# Reading a minibinder interface on a phosphate transport regulator

The starting design is an 85-residue helical minibinder that lies against helices of a phosphate transport system regulator from Mycolicibacterium.

Target sequence: MRTEFHERLDALTTEASAMCALAASVMRHANTALLRTDEFDSAAMQSELSDLHARNRHLERSALVTLACEAPVASDLRFVVTALHIGADADRMGDLADHVARVVERRHPEPVVTDAVSGYFIKMGRNVVDLAEAAAGMVLDGDTARADQIRETDEFVNELHRRLFAVLMSPDWDGGVQRAVDLILLGRFYERFGDHAKGIANRIVFRTTGISPLRSDTDS

Starting binder: MKKLSLKEFIKELKKLVKALKKAGVPPAEIFAFVFFNFNIFDKENSDSDDDREDDKAFIKALEEVVEKDDELIELLEYIKEFFYF

Here is the predicted structure of the unmutated complex.
Amino acid sequence: MRTEFHERLDALTTEASAMCALAASVMRHANTALLRTDEFDSAAMQSELSDLHARNRHLERSALVTLACEAPVASDLRFVVTALHIGADADRMGDLADHVARVVERRHPEPVVTDAVSGYFIKMGRNVVDLAEAAAGMVLDGDTARADQIRETDEFVNELHRRLFAVLMSPDWDGGVQRAVDLILLGRFYERFGDHAKGIANRIVFRTTGISPLRSDTDS
Amino acid sequence: MKKLSLKEFIKELKKLVKALKKAGVPPAEIFAFVFFNFNIFDKENSDSDDDREDDKAFIKALEEVVEKDDELIELLEYIKEFFYF
């Protein structure tokens, strides 16, 4: 048996899960920056973001060494490739969270989020963190039963995103055009963060079953 | 279900931008309208597994709609720092 090889695969899985959880933490900081700016710890967020990027570089190197040294095939190859993609997803999720904080910094000291839209950002921010945390758990335990709840939560984020856009383009919008552009950017960042978290869940389904989710839906 | 191609979408937006300018709509409002419609289009047509390529295509398309309008270019440069190219 390749016990040392299994230990390497377990280490990749644990690291990929930790990166997802770290991305959730970075977004939690970004939510605070956006919604409770006086409580925002910029140094803590930047430290976590730097750690996330360093972990991704390490994960990539570890996966490449594993491929070169072990020459895995079939399910073992899927396992290593999956870890690489999850690391890349978590890494981009961190960057998306950082973009949220950067939008806040540009308007500082003026708040970006007004009362008219705060409910959308409270809900989107909470749900995308929940998605990332659920994805981290799914990476660690391989439990594909969570996939439906993750999909439903992502669909809810997408609905909140659509409703936000309707508010911003309404004739009744009185927050000004530049704030509307900033809020459109924020909505995009939250929606993409959630999409990456769902993508991680889809990759675990692929790892477990060997079946890639195929896009064949006709939304109606 | 009828969907516009990217080229058709750009063409329609360019006509609308021209009409909004003639109507005296401020540049910031024109940009927000264009940006909003591009975000809707991008959501309907994006491949979630390759959002860097989607971002490159998105910005390239938006640059084409904005053309040589200095005020719209300035607003475009503001948002570009948040996109991966």

The binder's Phe35 and Phe36 cover a nonpolar patch that includes target Phe165, Ile184 and Leu185. Its Asp42, Asp51 and Asp55 face a cluster of target arginines, Arg92, Arg188 and Arg192. On its fourth helix, Phe82 nestles among target His99, Arg102, Val103, Arg106, Leu185 and Phe189.

Every structure and every effect on binding here comes from computer prediction, not experiment. Each candidate is built on the current lead and compared with it. All mutations are in the binder.

## E29A + Y84L

The calculation is indifferent to this pair. Position 29 only grazes the target before and after, while Leu84 gives up the tyrosine's contacts with target Arg92 and His99. Those contacts may be dispensable, or offset by the binder's Leu75 reaching target Val177. The starting design remains the current lead.

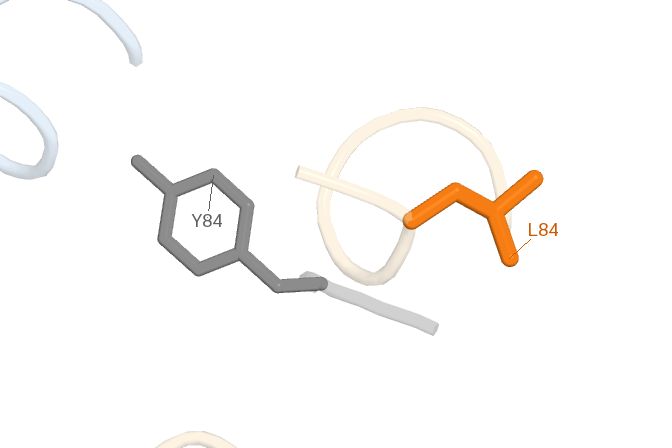
Y84L, with the old side chain in gray and the new in orange; target residues, blue in these close-ups, are too distant to appear. Only one of the repeated predictions is pictured each time, with dashes for its possible hydrogen bonds; the discussion ignores those that don't recur across predictions.

## A28Y + D55P

This candidate is disfavored. No reliable pose emerges, so any explanation is tentative. Tyrosine may be too bulky where alanine meets target Val177. Proline removes the charge that pairs with target Arg188 and Arg192, and may also distort the third helix.

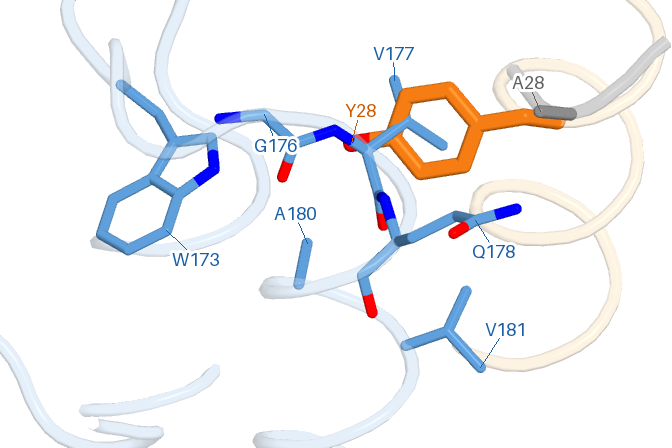
A28Y overlaid on the earlier pose, near target Trp173, Val177 and Val181.

## A28G + F36Y

These mutations are predicted to strengthen binding, and the candidate becomes the current lead. Gly28 only brushes target Val177, and Tyr36 keeps a ring against target Phe165 and Met169. Elsewhere, the binder's Asp49 gains a salt bridge to target Arg203, and its Tyr78 reaches target Val181. A small resettling may be responsible, but neither mutation can be credited alone.

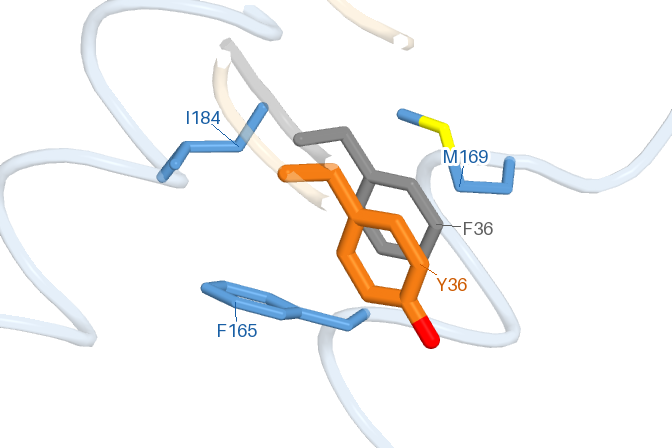
F36Y with target Phe165, Met169 and Ile184.

## E29A + D42E

The calculation favors this pair, and both mutations join the current lead. Ala29 now rests against target Met169, and the binder's Ala32 meets target Ile184. Glu42 preserves the salt bridges to target Arg188 and Arg192, perhaps more comfortably with its longer reach. E29A earlier appeared in a neutral pair, but the partner and background differ, so the credit stays shared.

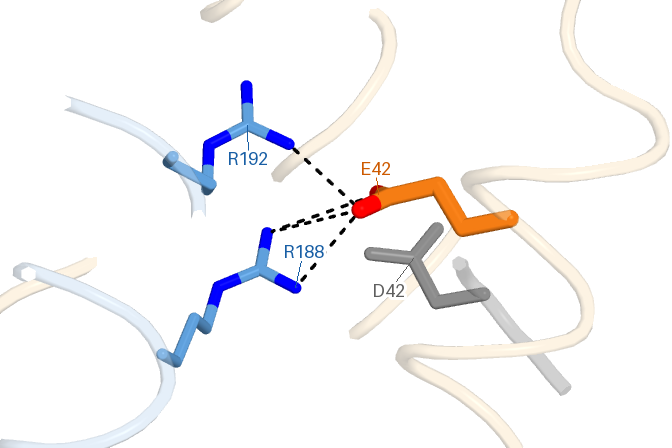
D42E with target Arg188 and Arg192.

## F33Y + D54L

Predicted binding is essentially unchanged, so the current lead stays. Tyr33 keeps the contact with target Met169 but leaves Phe165. Leu54 cannot form the aspartate's salt bridge to target Arg192. Either both changes matter little or their effects cancel.

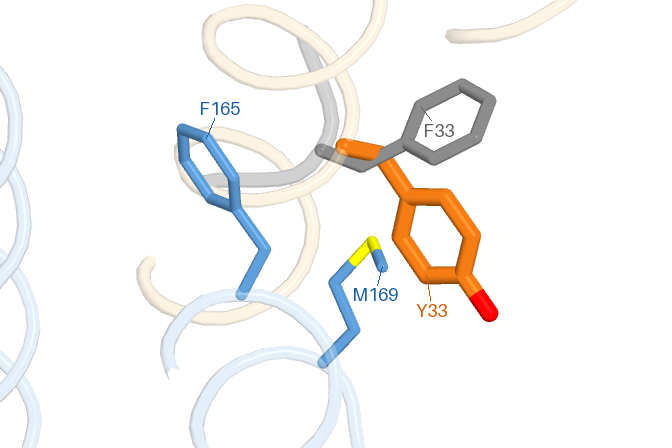
F33Y beside target Phe165 and Met169.

## N39E + Y78W

Binding is predicted to weaken. Asn39 hydrogen-bonds to target Arg188 and Glu191, residues of opposite charge. Glu39 pairs with the arginine and reaches target His161 but loses Glu191, plausibly because like charges repel. Trp78 retains most of the tyrosine's contacts, so its extra bulk brings no evident gain.

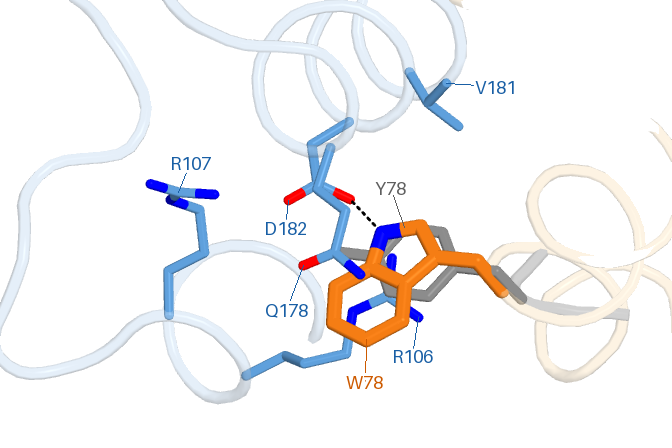
Y78W among target Arg106, Gln178, Val181 and Asp182.

## E81N + F82Q

The calculation disfavors this candidate. Neutral Asn81 loses the salt bridges to target Arg102 and Arg106. Gln82 hydrogen-bonds to Arg106, but no longer reaches target His99, Val103 or Phe189. A polar amide probably fills this pocket less well than an aromatic ring.

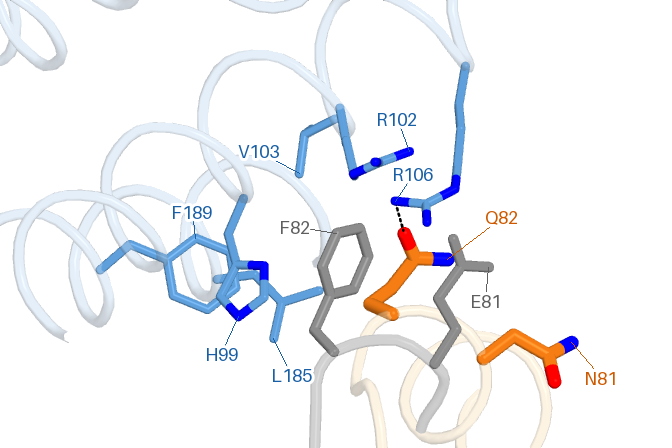
F82Q and E81N with target His99, Arg102, Val103, Arg106, Leu185 and Phe189.

## N39Q + F83L

This pair is predicted to weaken binding. Gln39 keeps the hydrogen bond to target Arg188 but loses Glu191, suggesting that length matters even when the amide is kept. Leu83 shifts from target Leu185 and Arg188 to Phe189, while the binder's neighboring Phe82 loses part of its pocket.

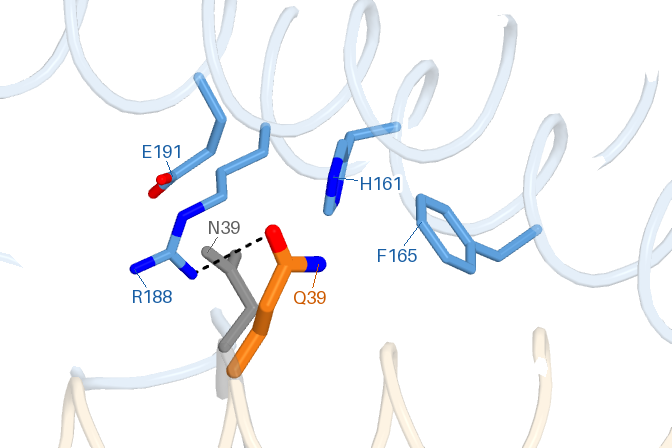
N39Q near target His161, Phe165, Arg188 and Glu191.

## F58H + F83L

Here the calculation is strongly unfavorable. His58 replaces nonpolar contact with target Arg188 by a hydrogen bond, and Leu83 only skims target Leu185 and Arg188. Arginine has a hydrocarbon stem as well as a charged tip, and uncovering that stem may be costly. F83L has now appeared in two disfavored candidates, though never alone.

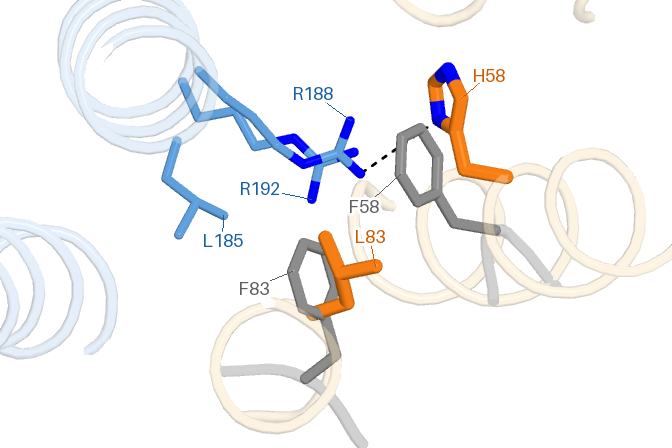
F83L and F58H around target Leu185, Arg188 and Arg192.

## F35E + K43Y

A large loss of binding is predicted. Glu35 gains a salt bridge to target Arg188, but leaves Leu185 and places a charge against nonpolar Phe165 and Ile184. Tyr43 makes no lasting contact, whereas the lysine pairs with target Glu191 and Asp195. The new salt bridge apparently cannot repay these costs.

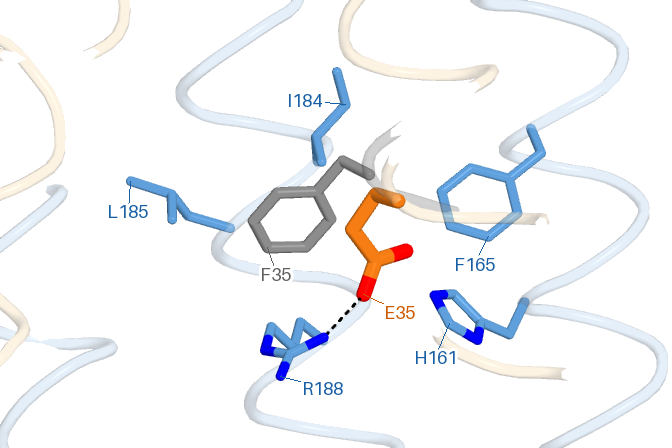
F35E with target Phe165, Ile184, Leu185 and Arg188.

## F35Y + N39Y

These tyrosines are disfavored. Tyr35 stays against target Ile184 and hydrogen-bonds to Arg188, but trades Leu185 for Phe165. Tyr39 lies against target His161 and Glu191 without the asparagine's hydrogen bonds. Losing that polar link is one plausible cost.

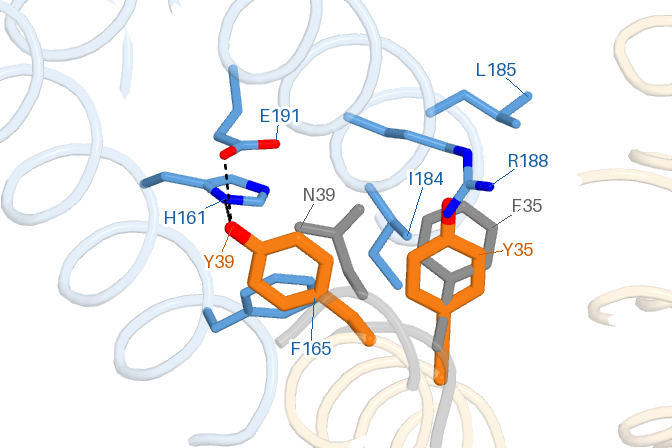
F35Y and N39Y with target His161, Phe165, Ile184, Arg188 and Glu191.

## Y36E + E81A

Predicted binding falls sharply. In the current lead, Tyr36 spreads across target His161, Arg162, Phe165 and Ile184, while Glu36 keeps only Phe165. Ala81 has no charge to offer target Arg102 and Arg106. The candidate thus sheds aromatic surface at one site and charge pairing at another.

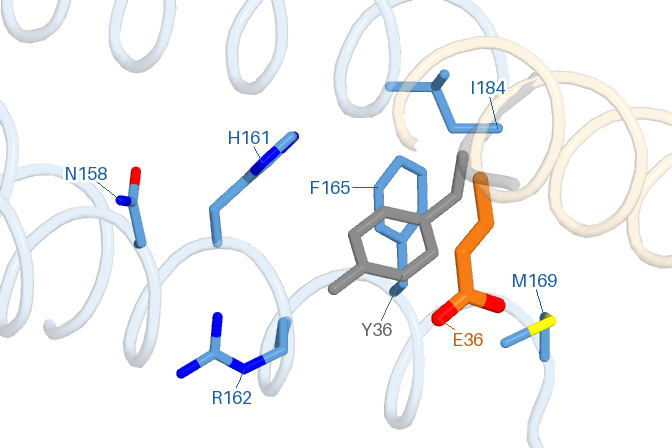
Y36E near target His161, Arg162, Phe165 and Ile184.

## F35L + N39D

The calculation strongly disfavors this pair. Leu35 holds target Ile184 but loses Leu185 and Arg188, so being nonpolar may not be enough here. Asp39 forms a salt bridge with Arg188, yet sits close to the like charge of target Glu191. A neutral amide can serve these neighbors without that conflict.

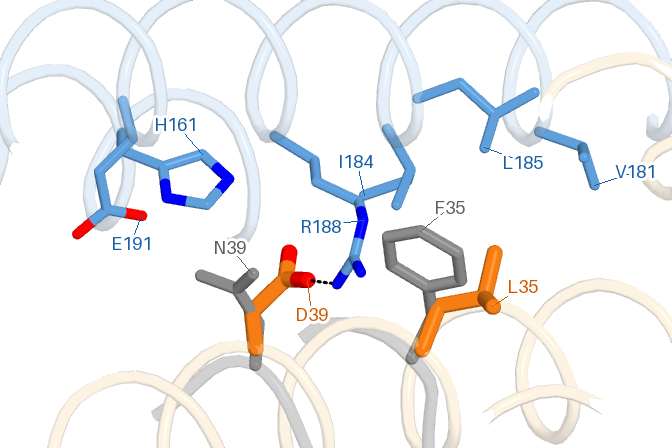
N39D and F35L with target Ile184, Leu185, Arg188 and Glu191.

## Y36N + E81R

This candidate is predicted to bind much more weakly. Asn36 retains only target Phe165, again suggesting that the site needs a broad ring. Arg81 reverses the charge facing target Arg102 and Arg106 and hardly meets them, as repulsion would lead us to expect.

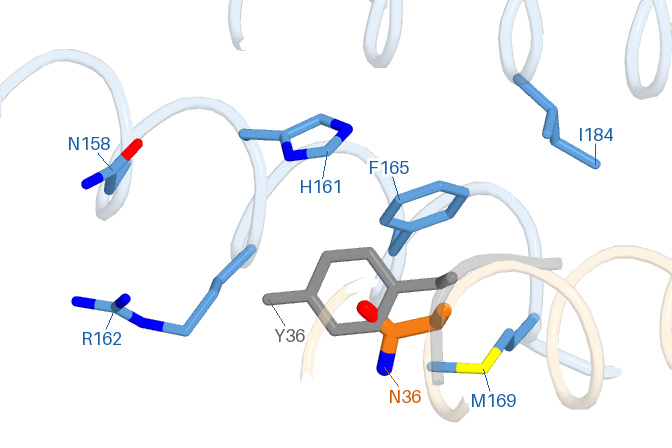
Y36N near target His161, Arg162, Phe165 and Ile184.

## F35E + E42Y

These mutations are heavily disfavored. Glu35 again pairs with target Arg188 while abandoning Leu185. Tyr42 leans on target Arg192 but cannot replace the glutamate's salt bridges. Swapping where the ring and the acid sit seems to suit neither position.

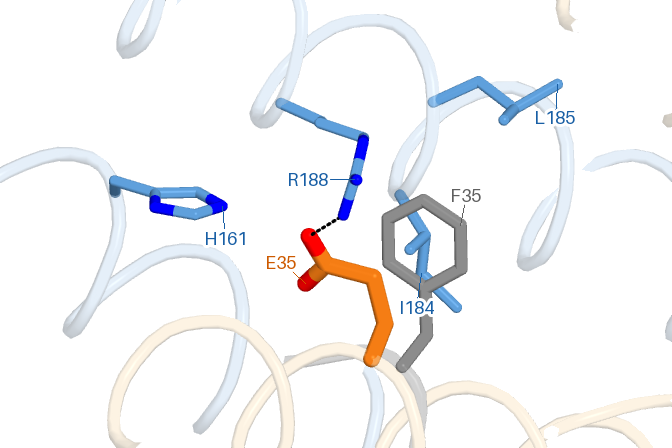
F35E with target His161, Ile184, Leu185 and Arg188.

## E42F + F82V

The calculation predicts far weaker binding. Phe42 loses the salt bridges to target Arg188 and Arg192 and finds no stable partner. Val82 reaches only target Arg106, probably because it is too short to fill the pocket.

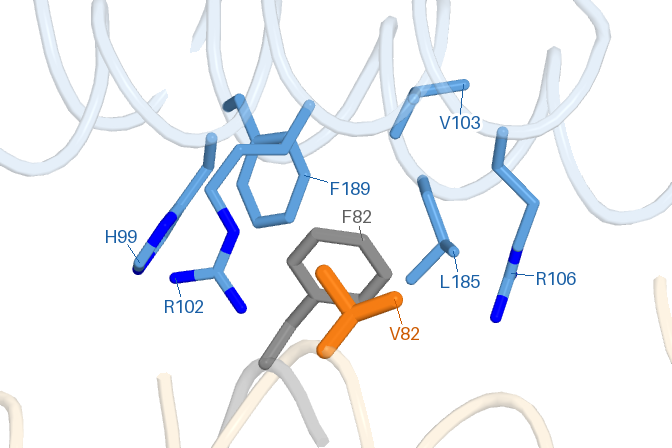
F82V with target His99, Val103, Arg106, Leu185 and Phe189.

## F33Y + F58L

This pair is favored by the calculation and becomes the current lead. Tyr33 again keeps target Met169, and Leu58 preserves nonpolar contact with target Arg188, so position 58 does not appear to need a ring. Elsewhere, the binder's Pro27 reaches target Val177, and its Tyr78 and Ile79 meet target Leu185 and Val181, respectively. Better seating may explain the gain, but neither mutation is tested alone.

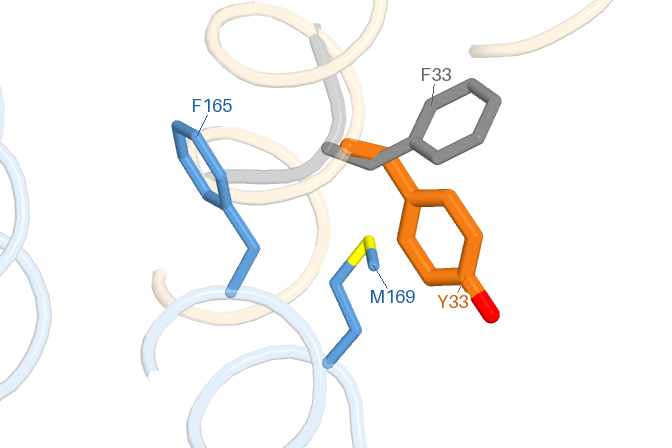
F33Y next to target Phe165 and Met169.

## The final design and what the target asks for

The best design carries A28G + E29A + F33Y + F36Y + D42E + F58L. The calculation favors it strongly over the start, and its interface is modelled with confidence.

Final binder: MKKLSLKEFIKELKKLVKALKKAGVPPGAIFAYVFYNFNIFEKENSDSDDDREDDKALIKALEEVVEKDDELIELLEYIKEFFYF

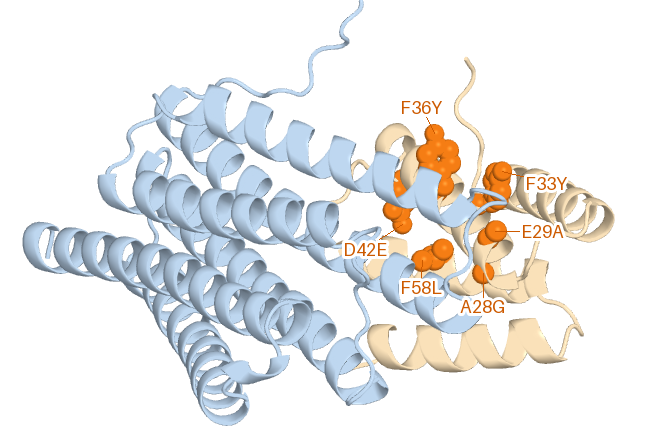
The final complex, with the target in pale blue, the binder in pale orange and the changed side chains as orange spheres.

Because the mutations come in pairs, preferences at single positions are inferences. The predictions favor aromatic rings at the binder's main nonpolar sites: Phe35 and Tyr36 over the target patch around Phe165, Met169 and Ile184, and Phe82 in the pocket between target His99 and Phe189. Keeping Tyr78 and Phe83 is also favored, along with small residues at binder positions 28 and 29.

The target's arginines appear to want both charge and cover. Favored designs place the binder's Glu42, Asp51 and Asp55 at the cluster around target Arg192, Glu81 by target Arg106, and nonpolar Leu58 along target Arg188. They also keep the binder's Lys43 facing target Glu191, and a short, neutral Asn39.

The predictions argue against shrinking the rings at binder positions 35, 36 and 82 or replacing them with acids or amides. They also discourage aromatics at 42, loss of the acid at 81, and an acid at 39, where a new salt bridge comes with a like-charged neighbor.